Researcher: The target is a DUF596 domain-containing protein from Betaproteobacteria, possibly a single domain of it. Target sequence: MKIDHIEDILRCSFGLWISGLFSAISGWNSGITFQEQREAFFGLLEQLLNEGKIKFCPPNEFWREGYDVWDADADTILEYLRSRWPIGASSEKDVSLTNYFYDMPAILWVAPDGTLHGS
The starting binder is a minibinder of 69 residues. Starting sequence: GGLSLEKLEEVIALFEENEEYFEKNELLAKMQRKLLQYIENNPDDPFADKVVEFRLSEIKSVIDAVESQ

In silico complex, binder last:
């Protein structure tokens, strides 16, 4: 994964739904291909999980009462997300990709003071 | 903190102007439900205007895609 402007991407994405992070990668890296964007997206998720900067809600328990945190390692979370990626998606405008992001567990952003921000 | 009146009015307007799309399209109905749940469950989120603005942009994009069919 080789992308520029990571600090700007994270600042723009903080607090947003996971698709916000995906779109920020292309917004800050003009000329990136969709496949490069996808690779960067998962690479950045792995980095953020390993650094404790994001967490996720458990699968199938979307936002029922706030701060449910999925108690799993980064590899488990990443495999869940990767395995469900829509095979035919080829652009950010594909409705299948939007549906995918709305079906995935909610991302939770960890603020510097340790509070969690999800949407 | 929390969602501004301006953004809430934008949500209501979009939902009212496009009622048939939210009634007939499964993805748009899901997007609407999740946005309403977010608003109900996060009354004091300092990021609320940012979150809602982003959600509205995604909803508008899907409406545009449906209209192009």
């Amino acid at each position: 994964m080789k992308i520029d402007h990571i600090e700007d991407i994270l600042r723009c994405s903080f607090g947003l739904w996971i698709s916000g992070l995906f779109s920020a990668i292309s917004g800050w890296n003009s000329g990136i291909t969709f496949q490069e964007q996808r690779e960067a997206f998962f690479g950045l998720l792995e980095q953020l999980l390993n650094e404790g900067k994001i967490k996720f809600c458990p699968p199938n328990e979307f936002w029922r009462e706030g701060y449910d945190v999925w108690d799993a390692d980064a590899d488990t979370i990443l495999e869940y997300l990767r395995s469900r990626w829509p095979i035919g998606a080829s652009s950010e405008k594909d409705v299948s990709l939007t549906n995918y992001f709305y079906d995935m567990p909610a991302i939770l952003w960890v603020a510097p003071d340790g509070t969690l921000h999800g949407s | 903190g929390g969602l501004s009146l301006e953004k809430l009015e934008e949500v209501i307007a979009l939902f009212e102007e496009n009622e048939e799309y939210f009634e007939k399209n499964e993805l748009l109905a899901k997007m609407q439900r999740k946005l309403l749940q977010y608003i109900e469950n996060n009354p004091d989120d300092p990021f609320a205007d940012k979150v809602v603005e982003f959600r509205l942009s995604e909803i508008k994009s899907v409406i545009d895609a449906v209209e192009s069919q």
What does the site look like?

Modeller: On the target, it combines helix residues around Arg11 to Ser13 and Thr98 to Asp103 with loops at Phe14 to Trp17, Phe62 to Tyr67 and Gly118 to Ser119. It is rich in aromatic side chains, and its loops also expose backbone that can hydrogen-bond. The binder meets it with helices 2 and 3. The structures are models, and each effect on binding is a prediction scored from those modelled interfaces, not a measurement. The starting design is the first reference.

Researcher: Start with binder helix 3. Rank the mutant with asparagine in place of Glu58 against the reference: which is predicted to bind more strongly?

Modeller: The reference, by a large predicted margin, so it stays. Glu58 hydrogen-bonds to the target's Ser19 and Tyr102 and also lies against Tyr102. The mutant's placement is too uncertain for its new contacts to be read. Asparagine is shorter and uncharged, so it may hold those partners less well.

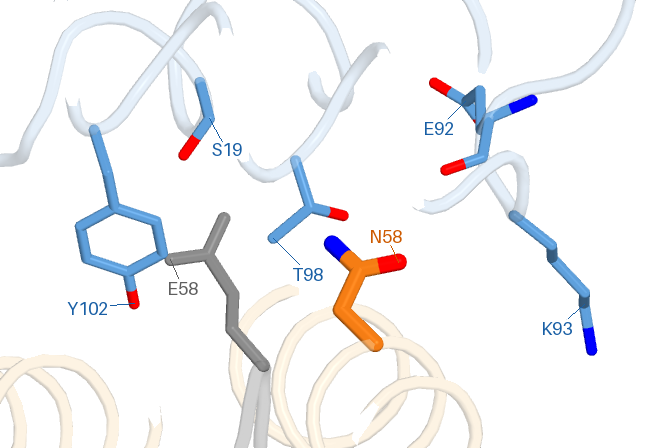
Asparagine in place of Glu58, with the old side chain gray, the new one orange and target residues including Ser19, Thr98 and Tyr102 blue. Here and below, any dashes link polar atoms that lie close in one sampled model; a bond that most other predictions lack is treated as absent in the text.

Researcher: How would binding shift if the binder took on two substitutions in helix 2, tyrosine in place of Leu27 and leucine in place of Lys30?

Modeller: It would probably weaken, and by a lot; the reference is unchanged. Leu27 rests against Thr98 and Asn99 of the target, while Lys30 hydrogen-bonds to Asn99 and forms a salt bridge with Asp103. The mutant has no reliably placed interface to compare. Leucine cannot form a salt bridge, which may contribute, but the pair can't be separated.

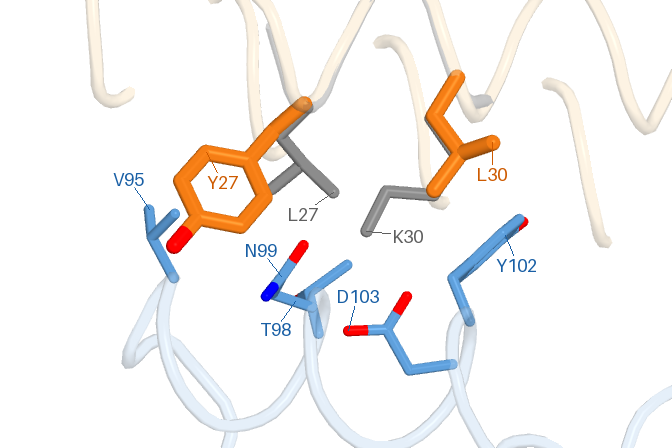
Tyrosine in place of Leu27 and leucine in place of Lys30, laid onto the earlier design's pose, near target Thr98, Asn99, Tyr102 and Asp103.

Researcher: Explain what asparagine in place of Tyr38, further along helix 2, does to binding.

Modeller: It is predicted to leave binding about unchanged, and the reference is kept. Tyr38 lies against the target's Ser119. Asparagine makes only marginal contact with Gly118 and Ser119. The tyrosine's ring seems to add little here, perhaps because its neighbours are small.

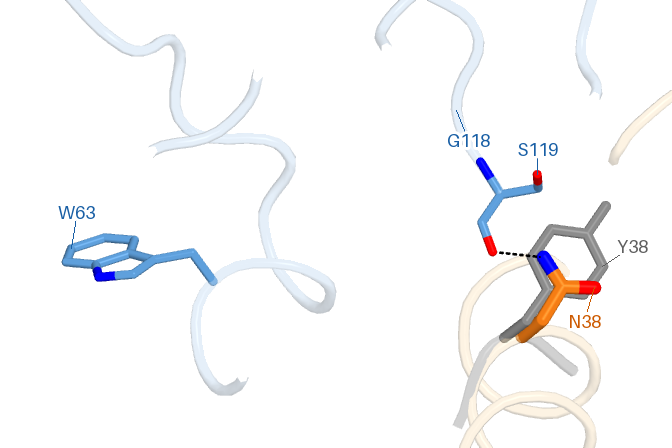
Asparagine in place of Tyr38, near target Trp63, Gly118 and Ser119.

Researcher: Rank a double mutant against the reference: tryptophan in place of Tyr38, and proline in place of Lys50 in helix 3. Which should bind more strongly?

Modeller: The reference, with a large predicted advantage; neither substitution is carried forward. Lys50's side chain hydrogen-bonds to the backbone of the target's Arg11, Cys12 and Phe14 and rests on Leu16. Proline keeps no lasting contact. Trp38 only grazes Gly15, and the binder's Val51 loses Ser119. Proline tends to disrupt helices, a plausible cause, though the tryptophan came with it.

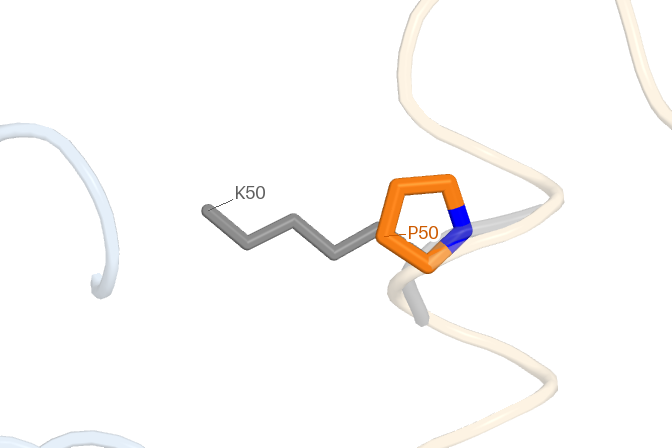
Proline in place of Lys50, with the old binder laid onto the new pose; no target residue is close enough to be drawn.

Researcher: How would binding shift with histidine in place of Gln37, in helix 2?

Modeller: It would probably strengthen. This mutant is predicted to be better and becomes the reference. Gln37 has no lasting contact with the target, whereas His37's side chain hydrogen-bonds to the backbone of Trp63. The binder's Lys30 also comes to rest against Tyr102. A new polar contact where there was none is the likeliest reason.

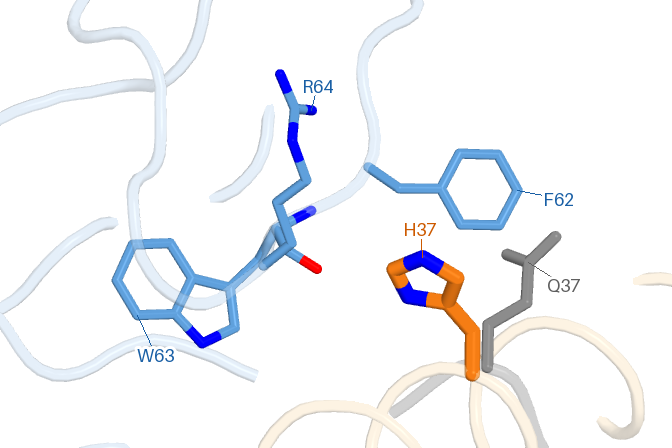
Histidine in place of Gln37, near target Phe62, Trp63 and Arg64.

Researcher: With His37 in place, explain what two substitutions do together: valine in place of Lys34 in helix 2, and histidine in place of Arg55 in helix 3.

Modeller: Together they are predicted to enhance binding, so both join His37 in the reference. Lys34 lies against the target's Trp17, Phe62 and Tyr102; Val34 contacts Trp17, Trp63 and Tyr102. His55 keeps every contact Arg55 had: packing against Trp17 and Tyr102, a hydrogen bond to Tyr102 and another to the backbone of Ser119. His37 now also reaches Tyr67 and the backbone of Arg64 and Gly66, while Glu58 loses its hydrogen bond to Tyr102. An uncharged valine plausibly suits those aromatic neighbours, but this result doesn't divide the credit.

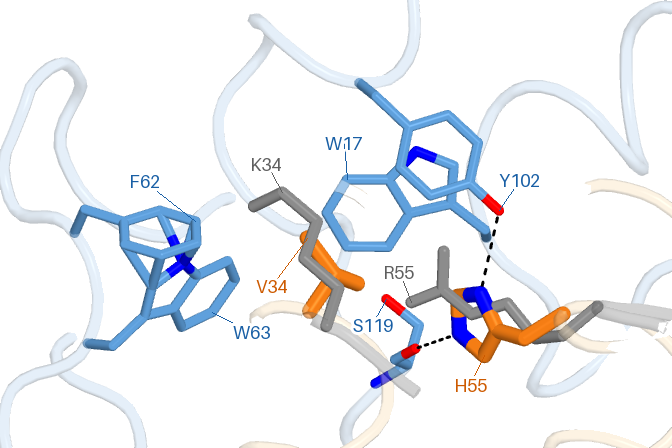
Valine in place of Lys34 and histidine in place of Arg55, near target Trp17, Phe62, Trp63, Tyr102 and Ser119.

Researcher: Rank the mutant with leucine in place of Phe54, in helix 3, against this reference. Which is expected to bind more strongly?

Modeller: The reference, by a wide predicted margin, so phenylalanine stays. Phe54 sits against the target's Leu16, Trp17, Ser19 and Gly20. The leucine mutant gives no dependable placement, so its contacts can't be listed. Leucine is also hydrophobic, but it is smaller and lacks a ring, so it may fill this spot poorly.

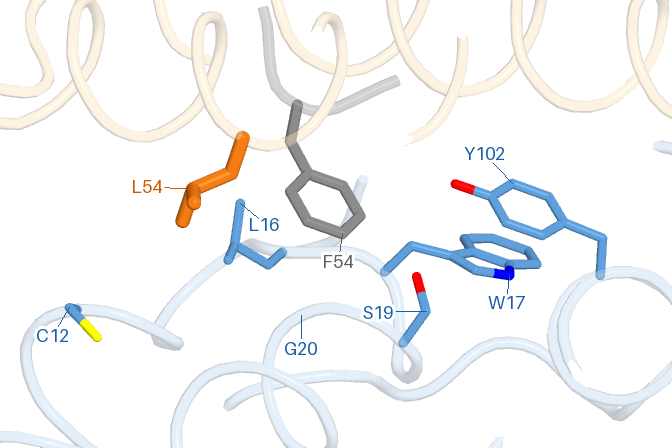
Leucine in place of Phe54, near target Leu16, Trp17, Ser19, Gly20 and Tyr102.

Researcher: How would binding shift if arginine returned in place of His55, leaving Val34 and His37 as they are?

Modeller: It would likely weaken, and greatly; His55 stays in the reference. Arg55 keeps its hydrogen bonds to Tyr102 and to the backbone of Ser119, and its packing on Trp17, but no longer packs against Tyr102. Phe54 loses Trp17, though Glu58 regains a hydrogen bond to Tyr102. This isolates position 55: beside Val34 and His37, histidine is strongly favored over arginine. Its compact aromatic ring may suit Trp17 and Tyr102 better than a long charged chain.

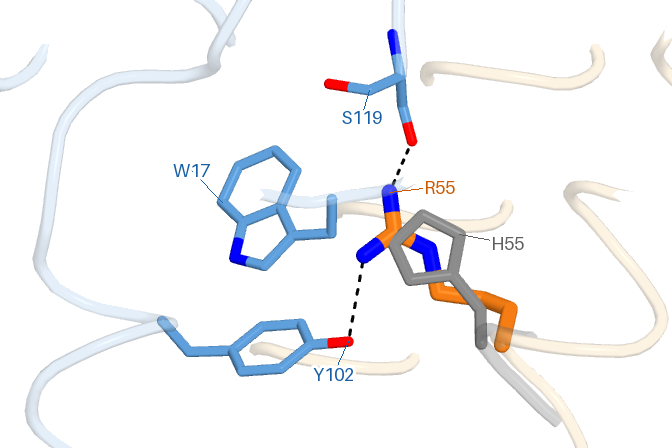
Arginine in place of His55, near target Trp17, Tyr102 and Ser119.

Researcher: Explain what alanine in place of Lys50 and aspartate in place of Glu58, both in helix 3, do to binding.

Modeller: The pair is predicted to impair it, so the reference holds. Ala50 loses Lys50's hydrogen bonds to the backbone of Arg11, Cys12 and Phe14, and keeps only a light touch on Leu16. Asp58 still hydrogen-bonds to Ser19 and packs on Tyr102, and gains a hydrogen bond to Tyr102. Elsewhere, the binder's Arg33 moves onto Trp63 and Val51 loses Gly15. Alanine can't replace lysine's polar contacts, a possible reason, but the two substitutions remain tangled.

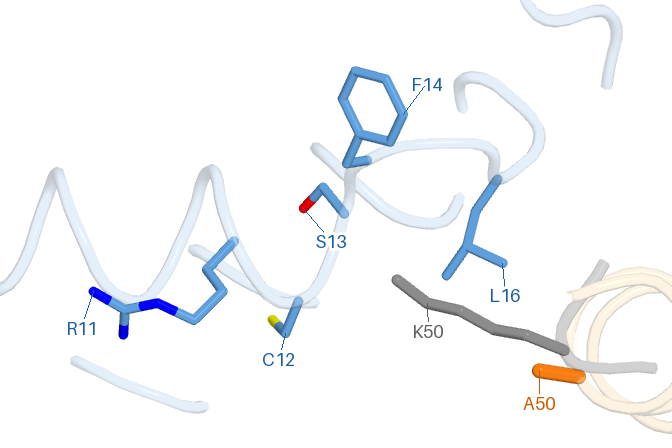
Alanine in place of Lys50, near target Arg11, Cys12, Ser13, Phe14 and Leu16.

Researcher: Rank the mutant with glutamine in place of Met31, in the middle of helix 2, against the reference. Which should bind more strongly?

Modeller: The reference, with a large predicted lead; methionine is retained. Met31 lies against the target's Thr98 and Tyr102. Gln31 has no lasting contact, and the whole binder settles differently. Lys30 loses its salt bridge with Asp103, Asn41 its contact with Gly66, and Val51 its contact with Ser119. A polar side chain probably fits poorly at a position that had been packing through a hydrophobic one.

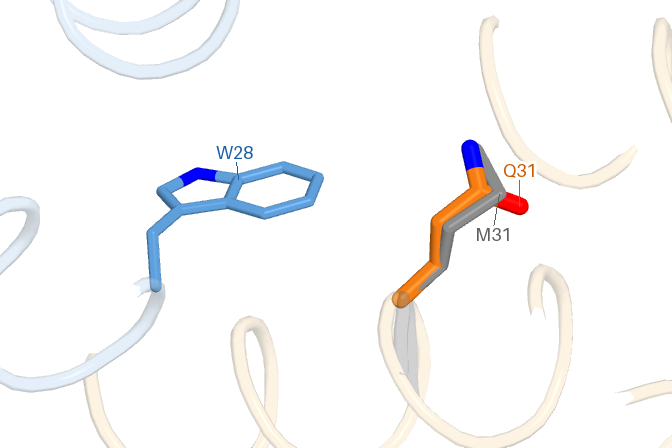
Glutamine in place of Met31, with the old binder laid onto the new pose; Trp28 is the target residue drawn.

Researcher: How would binding shift with lysine in place of Arg33, in helix 2, and glutamine in place of Glu58?

Modeller: It would probably not shift appreciably, and the reference carries on. Lys33 lies against the target's Trp63 where Arg33 had Phe62. Gln58 keeps both the hydrogen bond to Ser19 and the packing on Tyr102. Asn41 loses its packing on Gly66. Glutamine matches glutamate in length without the charge, which suggests that the charge at 58 is not essential.

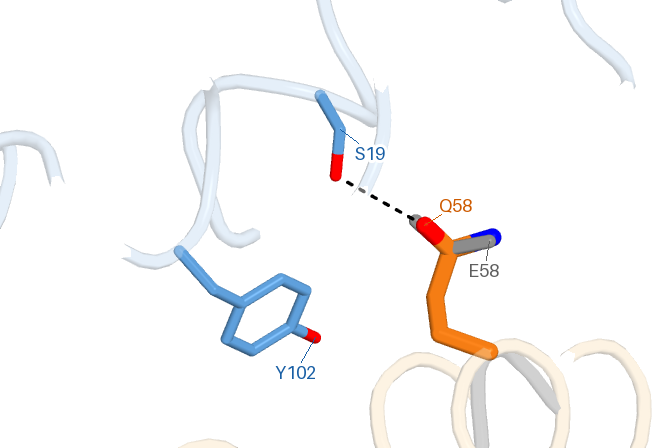
Glutamine in place of Glu58, near target Ser19 and Tyr102.

Researcher: Explain what asparagine in place of Arg33, together with leucine in place of Glu58, does to binding.

Modeller: It is predicted to impair binding severely, and neither substitution is kept. Asn33 has no steady contact with the target, and Leu58 only brushes Trp17 and Ser19. His37 loses its hydrogen bond to the backbone of Arg64, and Asn41 loses both its packing on Gly66 and its hydrogen bond to that residue's backbone. Leucine can't hydrogen-bond to Ser19 through its side chain, which may matter, but the shorter residue at 33 could contribute too.

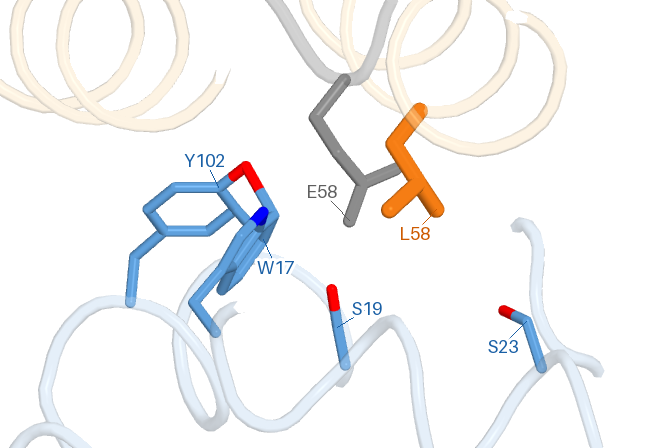
Leucine in place of Glu58, near target Trp17, Ser19, Ser23 and Tyr102.

Researcher: Rank another helix 3 pair against the reference: leucine in place of Lys50 and phenylalanine in place of His55. Which is predicted to bind more strongly?

Modeller: The reference, again by a large predicted margin, so Lys50 and His55 remain. Leu50 finds no lasting contact. Phe55 packs on Trp17 and Ser119 but loses Tyr102 and both of histidine's hydrogen bonds. Glu58 gains one to Tyr102, while His37 and Asn41 lose theirs to the backbone of Gly66. Both new side chains are nonpolar where polar contacts had formed, a likely problem, with the blame unassigned.

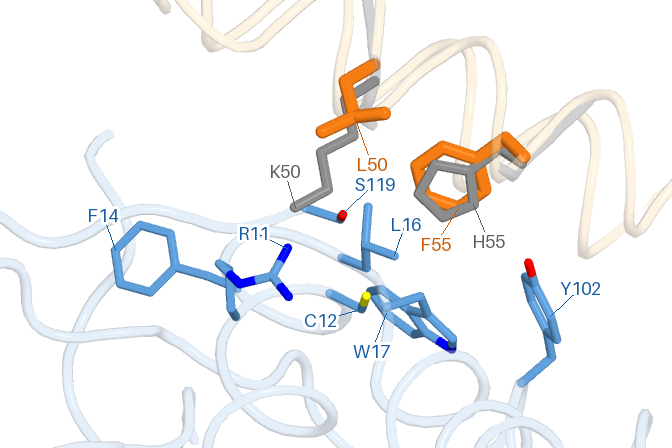
Phenylalanine in place of His55 and leucine in place of Lys50, near target Arg11, Phe14, Leu16, Trp17, Tyr102 and Ser119.

Researcher: How would binding shift with histidine in place of Leu27 and lysine in place of His37, both in helix 2?

Modeller: It would likely weaken by a lot, leaving the reference as it was. Leu27 rests on the target's Thr98 and Asn99. His37 packs against Trp63 and Tyr67 and hydrogen-bonds to the backbone of Arg64 and Gly66. The mutant's interface isn't placed well enough to show what replaces these. Lysine lacks histidine's ring, one possible factor, but Leu27 changed at the same time.

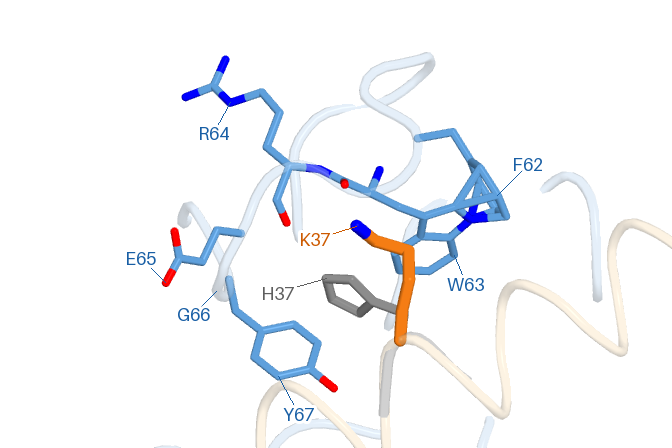
Lysine in place of His37, laid onto the earlier design's pose, near target Phe62, Trp63, Arg64, Gly66 and Tyr67.

Researcher: Explain what tyrosine in place of Arg33 does to binding.

Modeller: It is predicted to leave binding about unchanged, so Arg33 stays by default. Arginine lies against the target's Phe62. Tyr33 packs on Trp63 instead, and its side chain hydrogen-bonds to that residue's backbone. The contacts look at least as good, and they don't explain why there is no predicted gain.

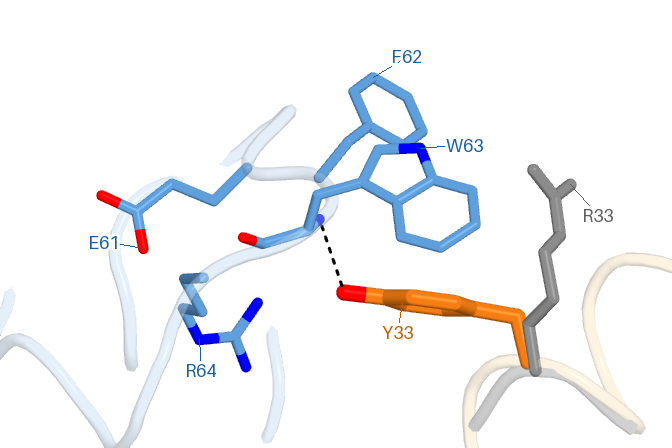
Tyrosine in place of Arg33, near target Glu61, Phe62, Trp63 and Arg64.

Researcher: Rank the mutant with asparagine in place of Lys30 and phenylalanine in place of Lys50 against the reference. Which should bind more strongly?

Modeller: The reference, with a large predicted advantage; both lysines stay. Lys30 packs on the target's Tyr102 and forms a salt bridge with Asp103, while Lys50 makes its backbone hydrogen bonds to Arg11, Cys12 and Phe14. The mutant's pose is too doubtful to show new contacts. Both positive charges are gone, including the one facing Asp103, which may be costly, but neither loss is tested alone.

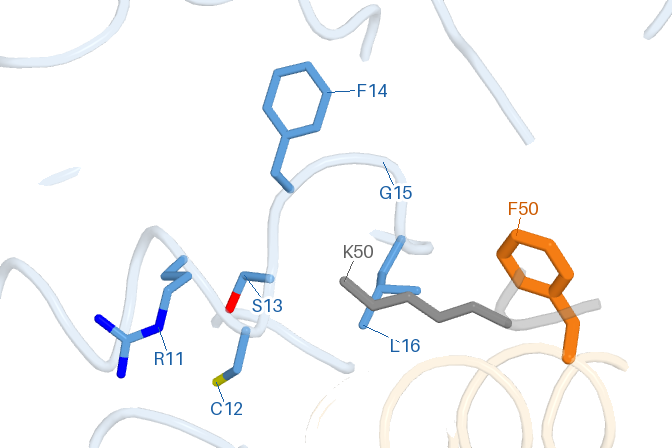
Phenylalanine in place of Lys50, near target Arg11, Cys12, Phe14, Gly15 and Leu16.

Researcher: How would binding shift with asparagine in place of Lys50 and lysine in place of Glu58?

Modeller: It would likely weaken, and the reference stands. Asn50 has only slight contact with Leu16, and Lys58 only skims Ser19, Ser23 and Tyr102. Val51 loses both Gly15 and Ser119. Asparagine is shorter than lysine and may not reach the same backbone, but the charge reversal at 58 could be just as important.

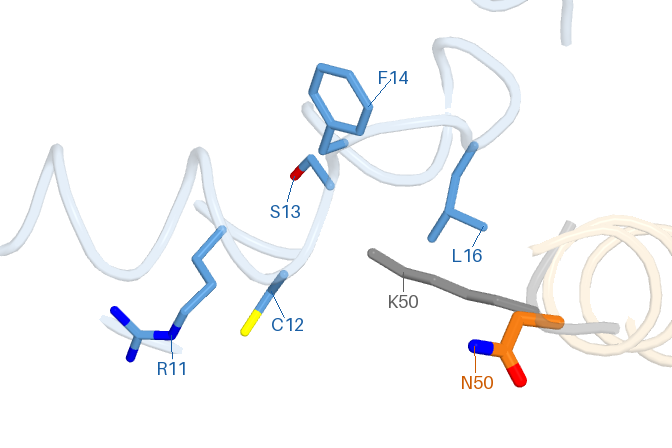
Asparagine in place of Lys50, near target Arg11, Cys12, Ser13, Phe14 and Leu16.

Researcher: Explain what alanine in place of Val34 does to binding.

Modeller: It is predicted to impair binding, so valine remains. Val34 packs on the target's Trp17, Trp63 and Tyr102; Ala34 keeps Trp17 and Tyr102 but loses Trp63. Alanine is smaller, so it probably covers less of this aromatic surface. As a single substitution, it ties the loss to position 34.

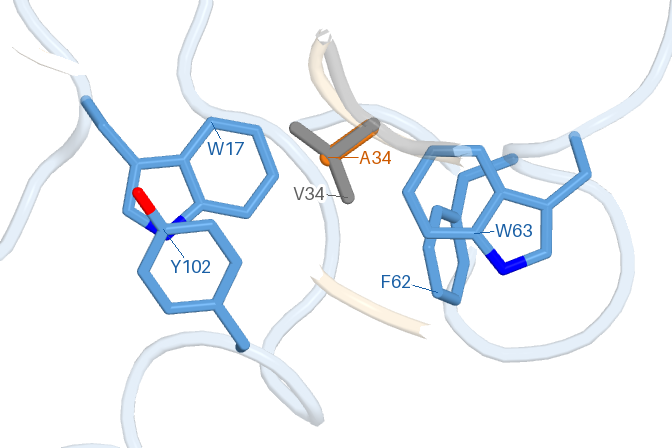
Alanine in place of Val34, near target Trp17, Phe62, Trp63 and Tyr102.

Researcher: Rank the mutant with glutamate in place of Asn42, in the loop after helix 2, and alanine in place of Lys50 against the reference. Which is expected to bind more strongly?

Modeller: Neither; they are predicted to be about equivalent, and the reference is kept. Asn42 hydrogen-bonds to the target's Tyr67. Glu42 packs on Tyr67 and Gly118 and hydrogen-bonds to the backbone of Gly118. Ala50 again loses lysine's hydrogen bonds, and Val51 loses Gly15, while His37 gains packing on Gly66 and Asn41 on Tyr67. The new contacts near the loop may offset the loss at 50, though the pair can't prove it.

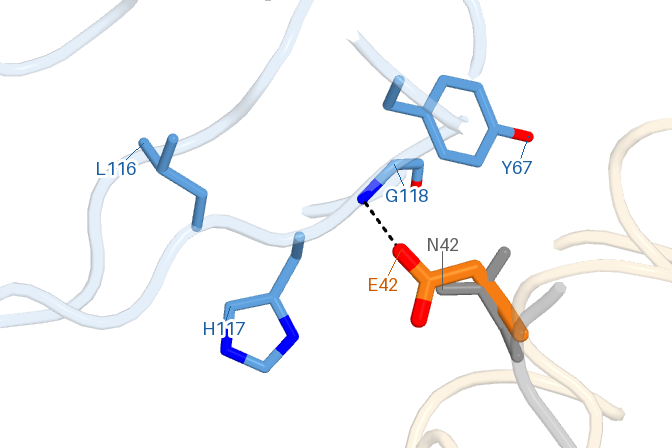
Glutamate in place of Asn42, near target Tyr67, Leu116, His117 and Gly118.

Researcher: Which design stands at the end?

Modeller: The one with Val34, His37 and His55, predicted to bind better than the starting design. Its modelled interface is confident. Final sequence: GGLSLEKLEEVIALFEENEEYFEKNELLAKMQRVLLHYIENNPDDPFADKVVEFHLSEIKSVIDAVESQ

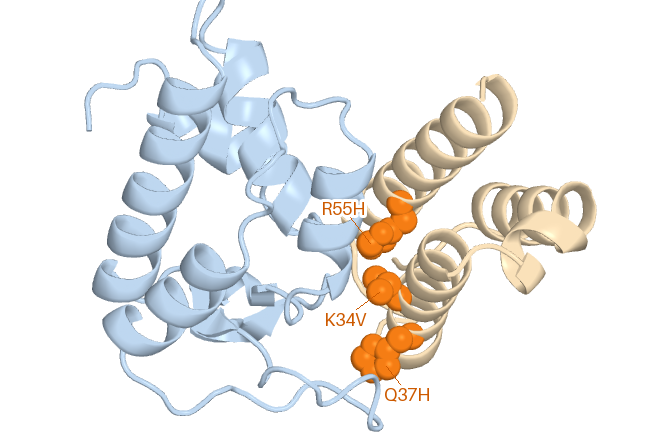
The whole final complex, target pale blue and binder pale orange, with the side chains that differ from the start shown as orange spheres.

Researcher: So what does this target want from a binder?

Modeller: The predictions favor a hydrophobic core with well-placed polar contacts around it. In helix 2, keep Met31 against Thr98 and Tyr102, and avoid glutamine there. At 34, valine is favored over alanine beside Trp17, Trp63 and Tyr102. In helix 3, keep phenylalanine at 54; even leucine is predicted to cost a lot.

At 55, the predictions favor histidine, which combines a ring with hydrogen bonding, and arginine is much worse in the final setting. At 37, histidine improves on glutamine by reaching the backbone of the Trp63 loop. At 58, a side chain of glutamate's length that can hydrogen-bond looks safest: glutamine is tolerated alongside Lys33, while asparagine alone is strongly disfavored. Aspartate, leucine and lysine appear only in weaker pairs.

Other lessons are less certain. Leu27 and Lys30 look worth keeping, but were changed only alongside other residues. Lys50 makes good contacts, yet alanine there is tolerated when Glu42 is present; proline, leucine and phenylalanine appear only in much weaker pairs. Positions 33 and 38 look more permissive: tyrosine at 33 and asparagine at 38 each change little. Phe47, Val51 and Val62 also touch the target, but with no substitutions there, their importance remains open.